# Variants of a minibinder against ribonuclease VapC

Target, bacterial ribonuclease VapC: MIIDTSALIAVLTGEEGSEALVEAIVAERGGIPAPAMVEFVRVASNQRFGLRAEAEDMLAKFERRGCATLAFTHDHARIANEAEPLYGSGNGNGGPLNLLDLMVYAVARERGEPLLCTGKDFAVTDIALHKASRPW

Starting binder, 66 residues: MKLIEYLAEQGMFFKVVILKVLIKMHKRRKRAKGESTEGFDDLSPEQLERMYDSFFADDDEAAFAQ

The site on VapC is mostly helical. Its nonpolar surface includes Val11, Leu12, Val22, Val26, Met58 and Phe62. The target also presents the acidic Glu19 and Glu23 on one helix, and the basic Lys61, Arg64 and Arg65 on another. The binder meets this surface with its second and third helices.

Every effect on binding described here, like every structure, is predicted by computation rather than measured. All mutations are in the binder. Each mutant is made from and compared with the baseline, the best design so far, which at first is the starting sequence.

## The helices facing target Glu23, Val26 and Arg65

The first mutant has phenylalanine in place of Met25 and glutamine in place of Phe55. Predicted binding is far weaker. In the baseline, both original residues rest against target Val26, and Phe55 also lies along target Arg65 and hydrogen-bonds to it through the backbone. The mutant cannot be placed reliably on the target. Crowding at position 25 or loss of the ring at 55 could be responsible.

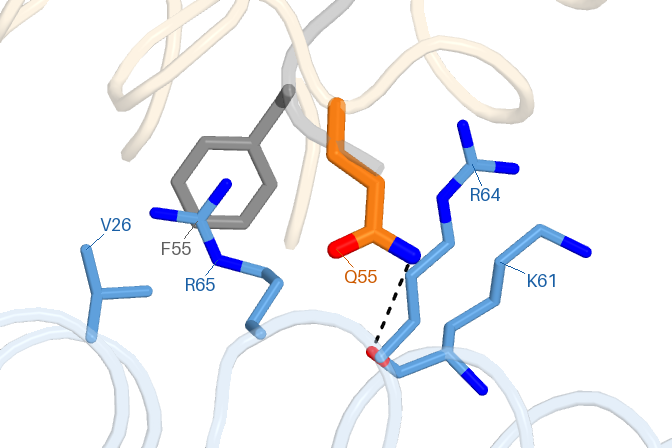
Glutamine in place of Phe55, with the old side chain gray, the new one orange, and target Val26, Lys61, Arg64 and Arg65 blue. Dashes in these pictures mark polar contacts in a single prediction; only those that persist from model to model count as bonds in the text.

Lysine in place of Arg28 is predicted to be harmless, though no improvement. The arginine only grazes target Glu23, and the lysine keeps the positive charge without finding a lasting partner. The baseline stays as it is.

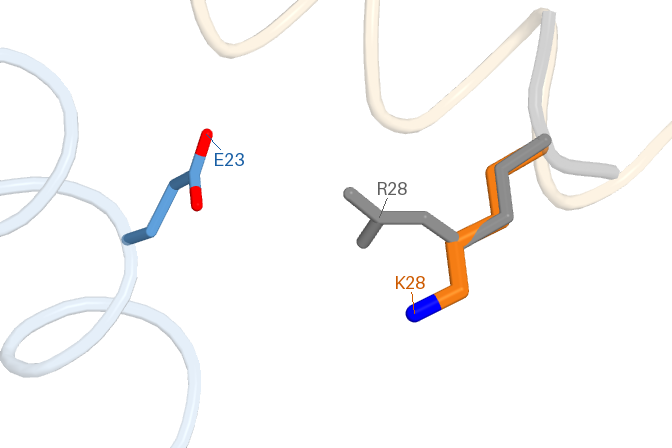
Lysine in place of Arg28, with target Glu23.

With methionine in place of Ile18 and glutamate in place of Phe56, predicted binding is much weaker. Ile18 normally sits against target Val22, and Phe56 against target Lys61 and Arg65. No dependable bound arrangement emerges for the mutant. Glutamate might seem a match for those basic residues, but their long carbon chains also offer a surface for an aromatic ring. Losing that packing may be the cost, although the mutation at 18 could contribute too.

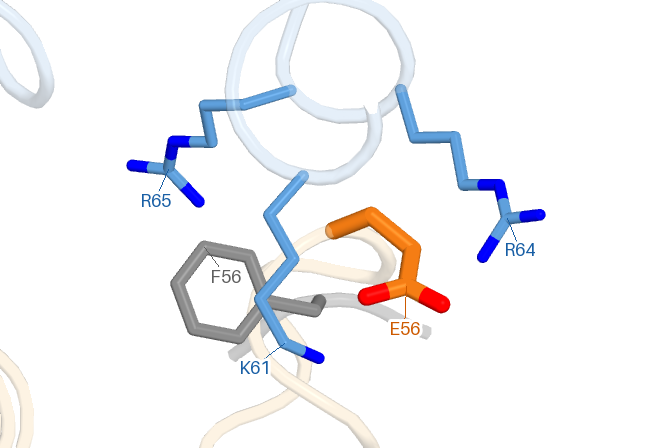
Glutamate in place of Phe56, with target Lys61, Arg64 and Arg65.

Glycine in place of Asp58 makes predicted binding far stronger. The aspartate, in the loop after the binder's third helix, only brushes target Arg64, and the glycine only brushes target Arg65. The clearer change is nearby, where binder Asp60 gains a salt bridge to target Arg65. Glycine allows backbone angles that other residues resist, so it may let the loop bring Asp60 into position. This mutant becomes the baseline.

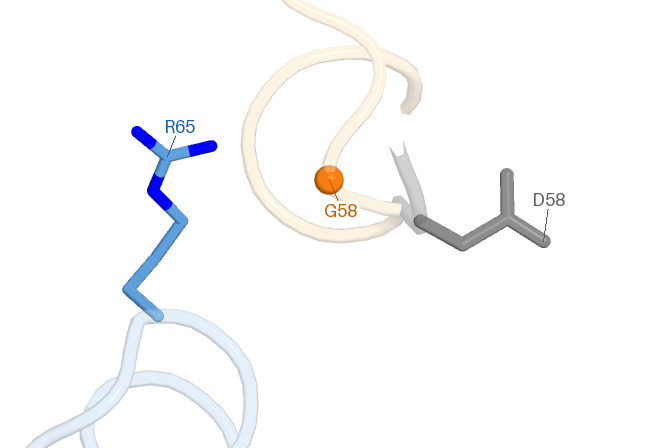
Glycine in place of Asp58, with target Arg65.

The next mutant combines lysine in place of Arg28 with glutamate in place of Asp41, and predicted binding is about the same. In the current baseline Arg28 forms a salt bridge with target Glu23, which the lysine does not maintain. Loop position 41 makes no persistent contact with either acid in it. Neither mutation is kept.

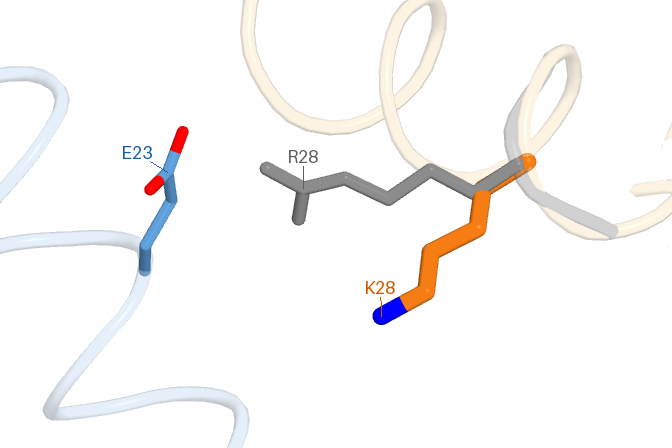
Lysine in place of Arg28, shown alongside target Glu23.

## The patch around target Thr13 and Met58

Asparagine in place of Phe14 is predicted to be harmful. From the binder's second helix, the phenylalanine ring nestles among target Val11, Met58, Lys61 and Phe62. Asparagine reaches only target Val11 and Leu12, giving up the helix that carries Met58. A small polar amide is probably a poor filler for this broad, mostly nonpolar pocket.

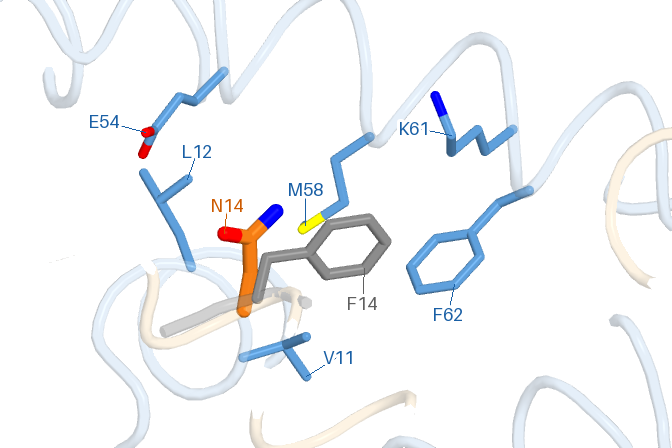
Asparagine in place of Phe14, with target Val11, Leu12, Met58, Lys61 and Phe62.

Threonine in place of Lys2, together with methionine in place of Phe13, is predicted to be helpful. Position 2 has no regular contact with the target before or after. Phe13 lies against target Thr13 in the baseline, while methionine covers both Thr13 and the target's loop residue Gly14. A flexible side chain may follow that surface better than a rigid ring, but neither mutation is tested alone, so the gain belongs to the pair. Both enter the baseline.

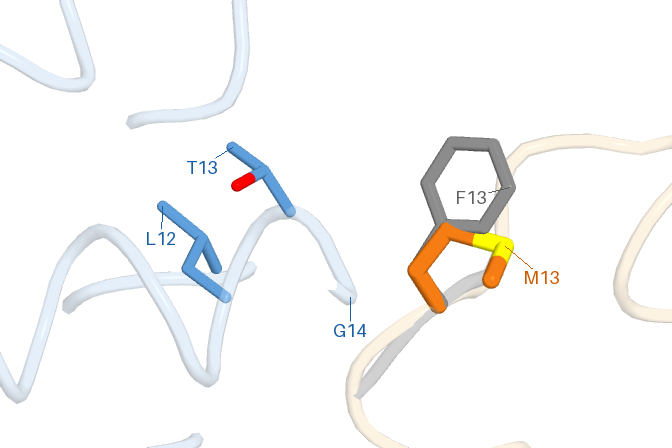
Methionine in place of Phe13, with target Leu12, Thr13 and Gly14.

With methionine in place of Phe14, predicted binding is weaker. The new side chain touches target Leu12 and Met58 but lets go of Val11, Lys61 and Phe62. Next door, binder Met13 loses its contact with target Gly14. Nonpolar character alone seems insufficient here, which suggests that the ring's flat shape matters.

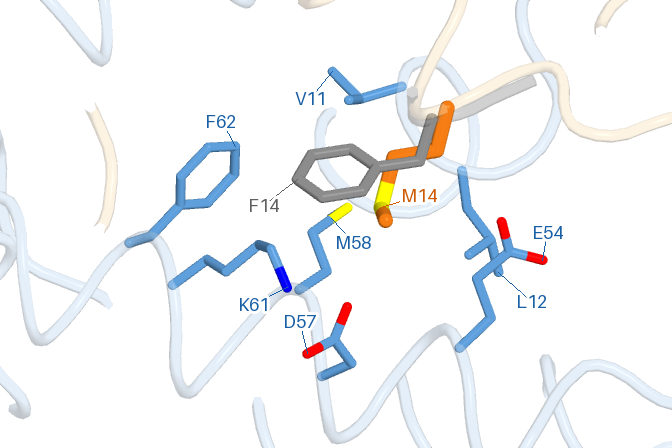
Methionine in place of Phe14, with target Val11, Leu12, Met58, Lys61 and Phe62.

## The charged flanks and the surface between them

Arginine in place of Phe55 is predicted to be very harmful. The packing against target Val26 and Arg65 and the backbone hydrogen bond to Arg65 give way to a complex too uncertain to read contacts from. The mutation removes a ring from a nonpolar spot and brings a positive charge close to the target's arginine, and both are plausible penalties. It also shows that a change at position 55 is enough to upset the modelled interface.

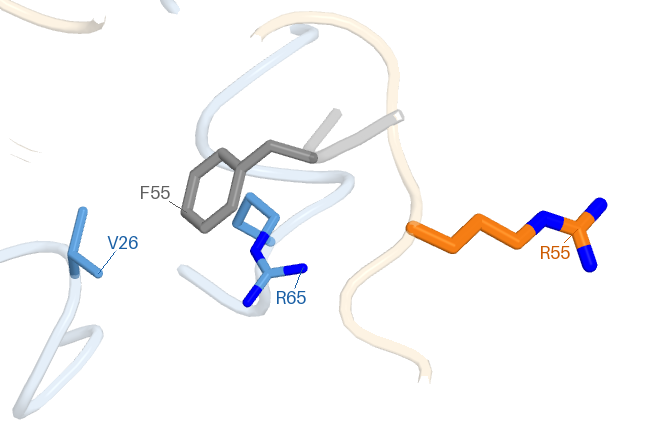
Arginine in place of Phe55, overlaid on the baseline's pose, with target Val26 and Arg65.

When isoleucine stands in place of both Phe14 and Lys24, predicted binding is far weaker. Ile14 holds on to target Val11 and Met58 but misses Lys61 and Phe62. Ile24, having no charge, cannot replace the lysine's salt bridges to target Glu19 and Glu23. Binder Met13 also parts from target Thr13, and binder Ile18 from target Val22. The second helix appears to sit less snugly, though the share due to each mutation is unknown.

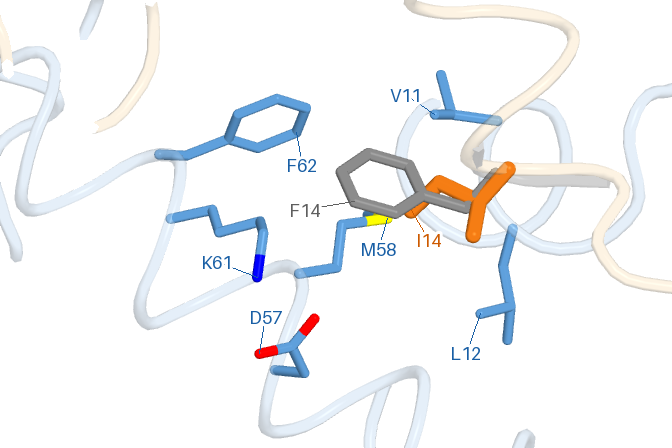
Isoleucine in place of Phe14, with target Val11, Leu12, Met58, Lys61 and Phe62.

Lysine in place of Arg28, made alone on the present baseline, leaves predicted binding essentially unchanged. The salt bridge to target Glu23 again disappears at no evident cost. The baseline keeps its arginine.

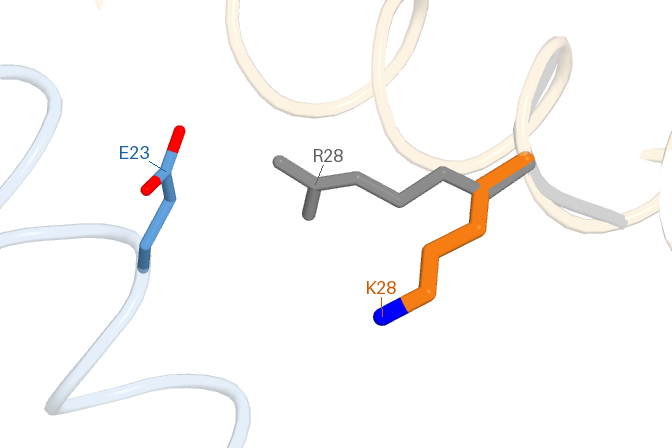
Lysine in place of Arg28, drawn with target Glu23.

Glutamate in place of Arg28 is predicted to be harmless as well, despite reversing the charge. The bridge from position 28 to target Glu23 is lost, while binder Lys24 settles against Glu23 and gives up its bridge to target Glu19. Salt bridges open to water often contribute little, which may explain the tolerance at 28. With nothing gained, the mutation is not carried forward.

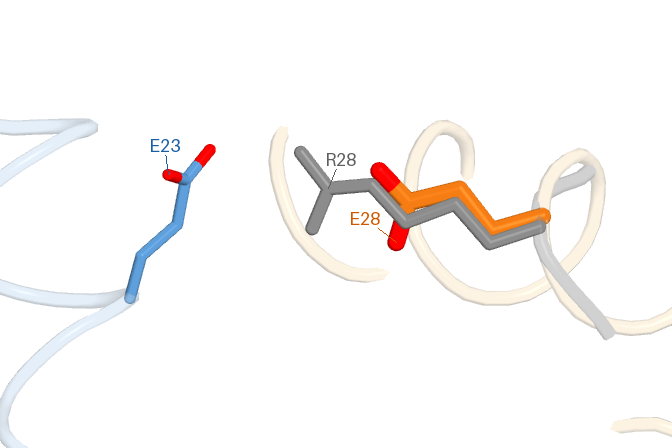
Glutamate in place of Arg28, with target Glu23.

## A binder loop and the pocket at target Met58

With valine in place of Phe40, predicted binding is stronger. This position lies in the loop between the binder's second and third helices, and neither side chain keeps up any contact with VapC, so the contacts do not explain the gain. Val40 joins Thr2, Met13 and Gly58 in the baseline.

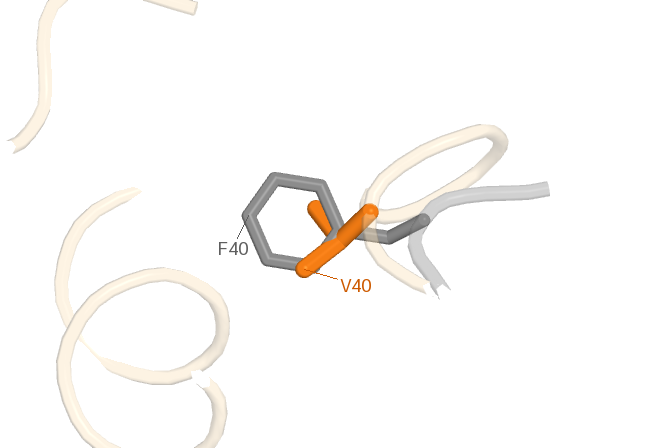
Valine in place of Phe40, with no target residue near enough to draw.

Tyrosine in place of Met13 and valine in place of Phe14 are together predicted to be very harmful. The tyrosine still covers target Thr13 and Gly14. The short valine meets target Leu12 and Met58 but loses Val11, Lys61 and Phe62. Further along the helix, binder Ile18 leaves target Val22, and binder Lys20 takes over the bridge to target Glu19 from Lys24, which now leans on target Glu23. An underfilled pocket may shift the helix, but a role for the tyrosine cannot be excluded.

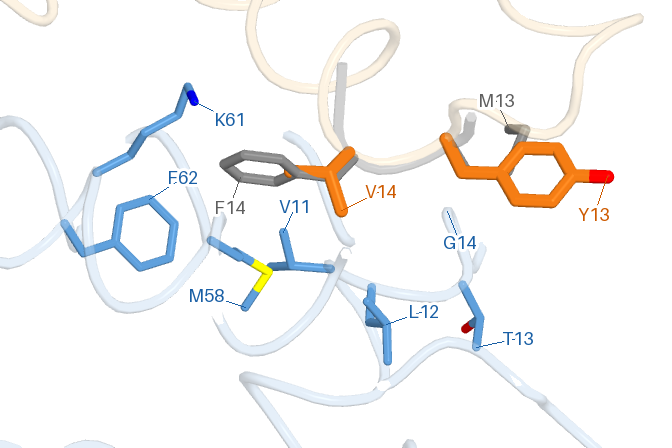
Valine in place of Phe14 and tyrosine in place of Met13, with target Val11, Leu12, Thr13, Gly14, Met58, Lys61 and Phe62.

Threonine in place of Phe14 weakens predicted binding. It forms a hydrogen bond to the backbone of target Leu12 and stays against Met58, but the ring's contacts with target Val11, Lys61 and Phe62 are gone. The new polar bond apparently does not repay the lost packing.

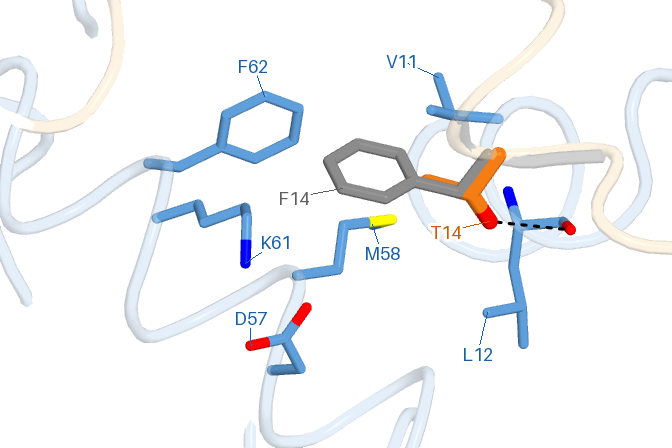
Threonine in place of Phe14, with target Val11, Leu12, Met58, Lys61 and Phe62.

## Along the binder's second and third helices

Isoleucine in place of Ala57 is predicted to be neutral. The alanine, at the end of the third helix, has no settled target partner, and the larger isoleucine just skims target Arg64. The added bulk seems to bury too little surface to matter, and Ala57 stays.

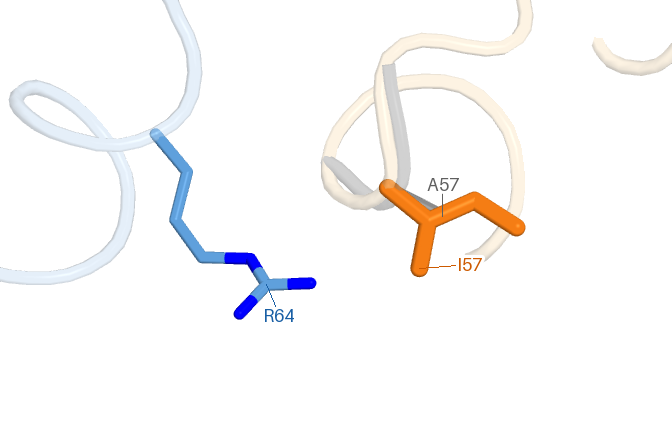
Isoleucine in place of Ala57, with target Arg64.

With arginine in place of Lys24, predicted binding holds about level. Arginine preserves the salt bridges to target Glu19 and Glu23 and adds some packing against Glu23. Either long, positive side chain appears to suit this acidic patch, and the baseline retains lysine.

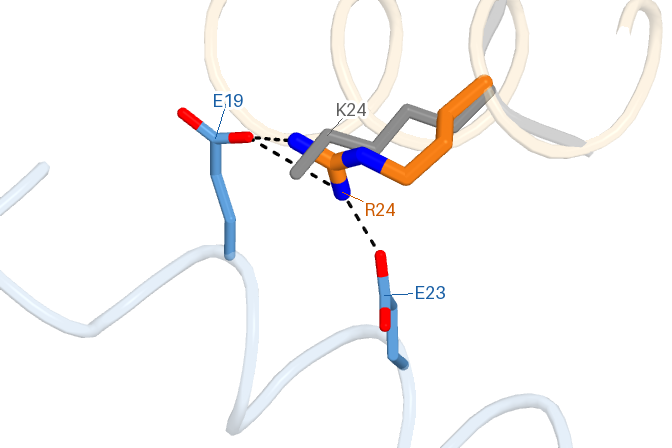
Arginine in place of Lys24, with target Glu19 and Glu23.

Pairing valine in place of Phe14 with glutamine in place of Phe55 makes predicted binding far weaker. One ring is removed from the pocket at target Met58 and Phe62, and the other from target Val26 and Arg65. The mutant's position on VapC is too uncertain to describe. The result agrees with the other mutants at these positions, without separating the two effects.

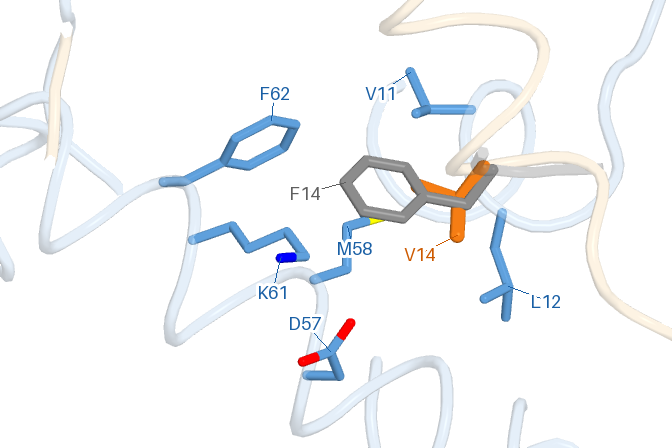
Valine in place of Phe14, with target Val11, Leu12, Met58, Lys61 and Phe62.

For arginine in place of Met13 with isoleucine in place of Phe14, predicted binding is much weaker. Arg13 touches target Thr13 but no longer Gly14. Ile14 sits among target Val11, Leu12 and Met58, short of Lys61 and Phe62. The bridge to target Glu19 again passes from binder Lys24 to Lys20. A poorer fit at either mutated position could contribute, and the baseline stands.

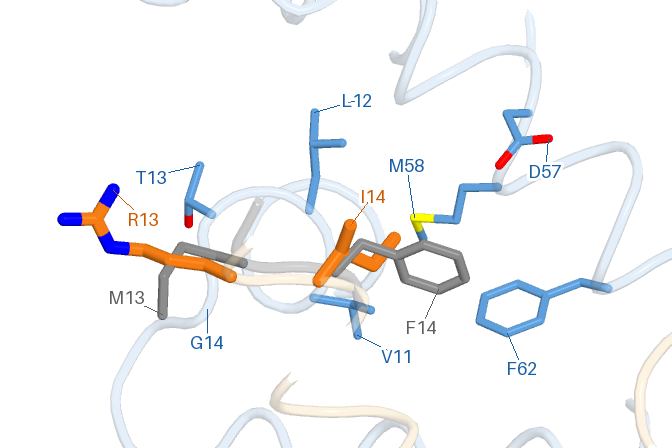
Isoleucine in place of Phe14 and arginine in place of Met13, with target Val11, Leu12, Thr13, Gly14, Met58 and Phe62.

## The interface as a whole

The best design has threonine in place of Lys2, methionine in place of Phe13, valine in place of Phe40 and glycine in place of Asp58. Its predicted binding is far stronger than that of the starting binder, and its interface is modelled with confidence.

Final binder: MTLIEYLAEQGMMFKVVILKVLIKMHKRRKRAKGESTEGVDDLSPEQLERMYDSFFAGDDEAAFAQ

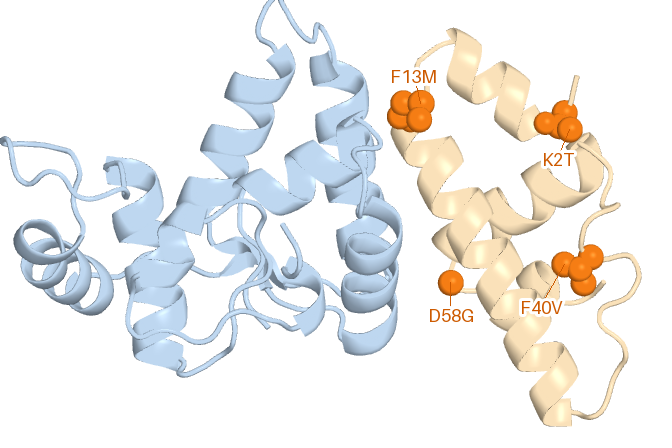
The whole final complex, with the target pale blue, the binder pale orange and the side chains that differ from the start as orange spheres.

The predictions favor a binder with aromatic anchors on both contacting helices. At position 14, phenylalanine is the only residue tried that spans target Val11, Met58, Lys61 and Phe62. Phenylalanine is also favored at 55, against target Val26 and Arg65, and probably at 56, although that position changes only in a double mutant. Binder Val17, Ile18, Val21 and Met25 supply a nonpolar face along the target helix bearing Val22 and Val26, and binder Tyr52 rests on target Lys61, but none of these is tested singly.

Around this core, the favored design has methionine at 13, a gain shared with Thr2, and lysine or arginine at 24 facing target Glu19 and Glu23. Glycine at 58 is strongly favored and comes with a salt bridge from binder Asp60 to target Arg65. Valine at 40 is preferred for reasons the contacts do not reveal, while positions 28, 41 and 57 tolerate the mutations tried. What the predictions advise against is trading an anchoring ring away: for an aliphatic or polar side chain at 14, even one that adds a hydrogen bond, or for a positive charge at 55.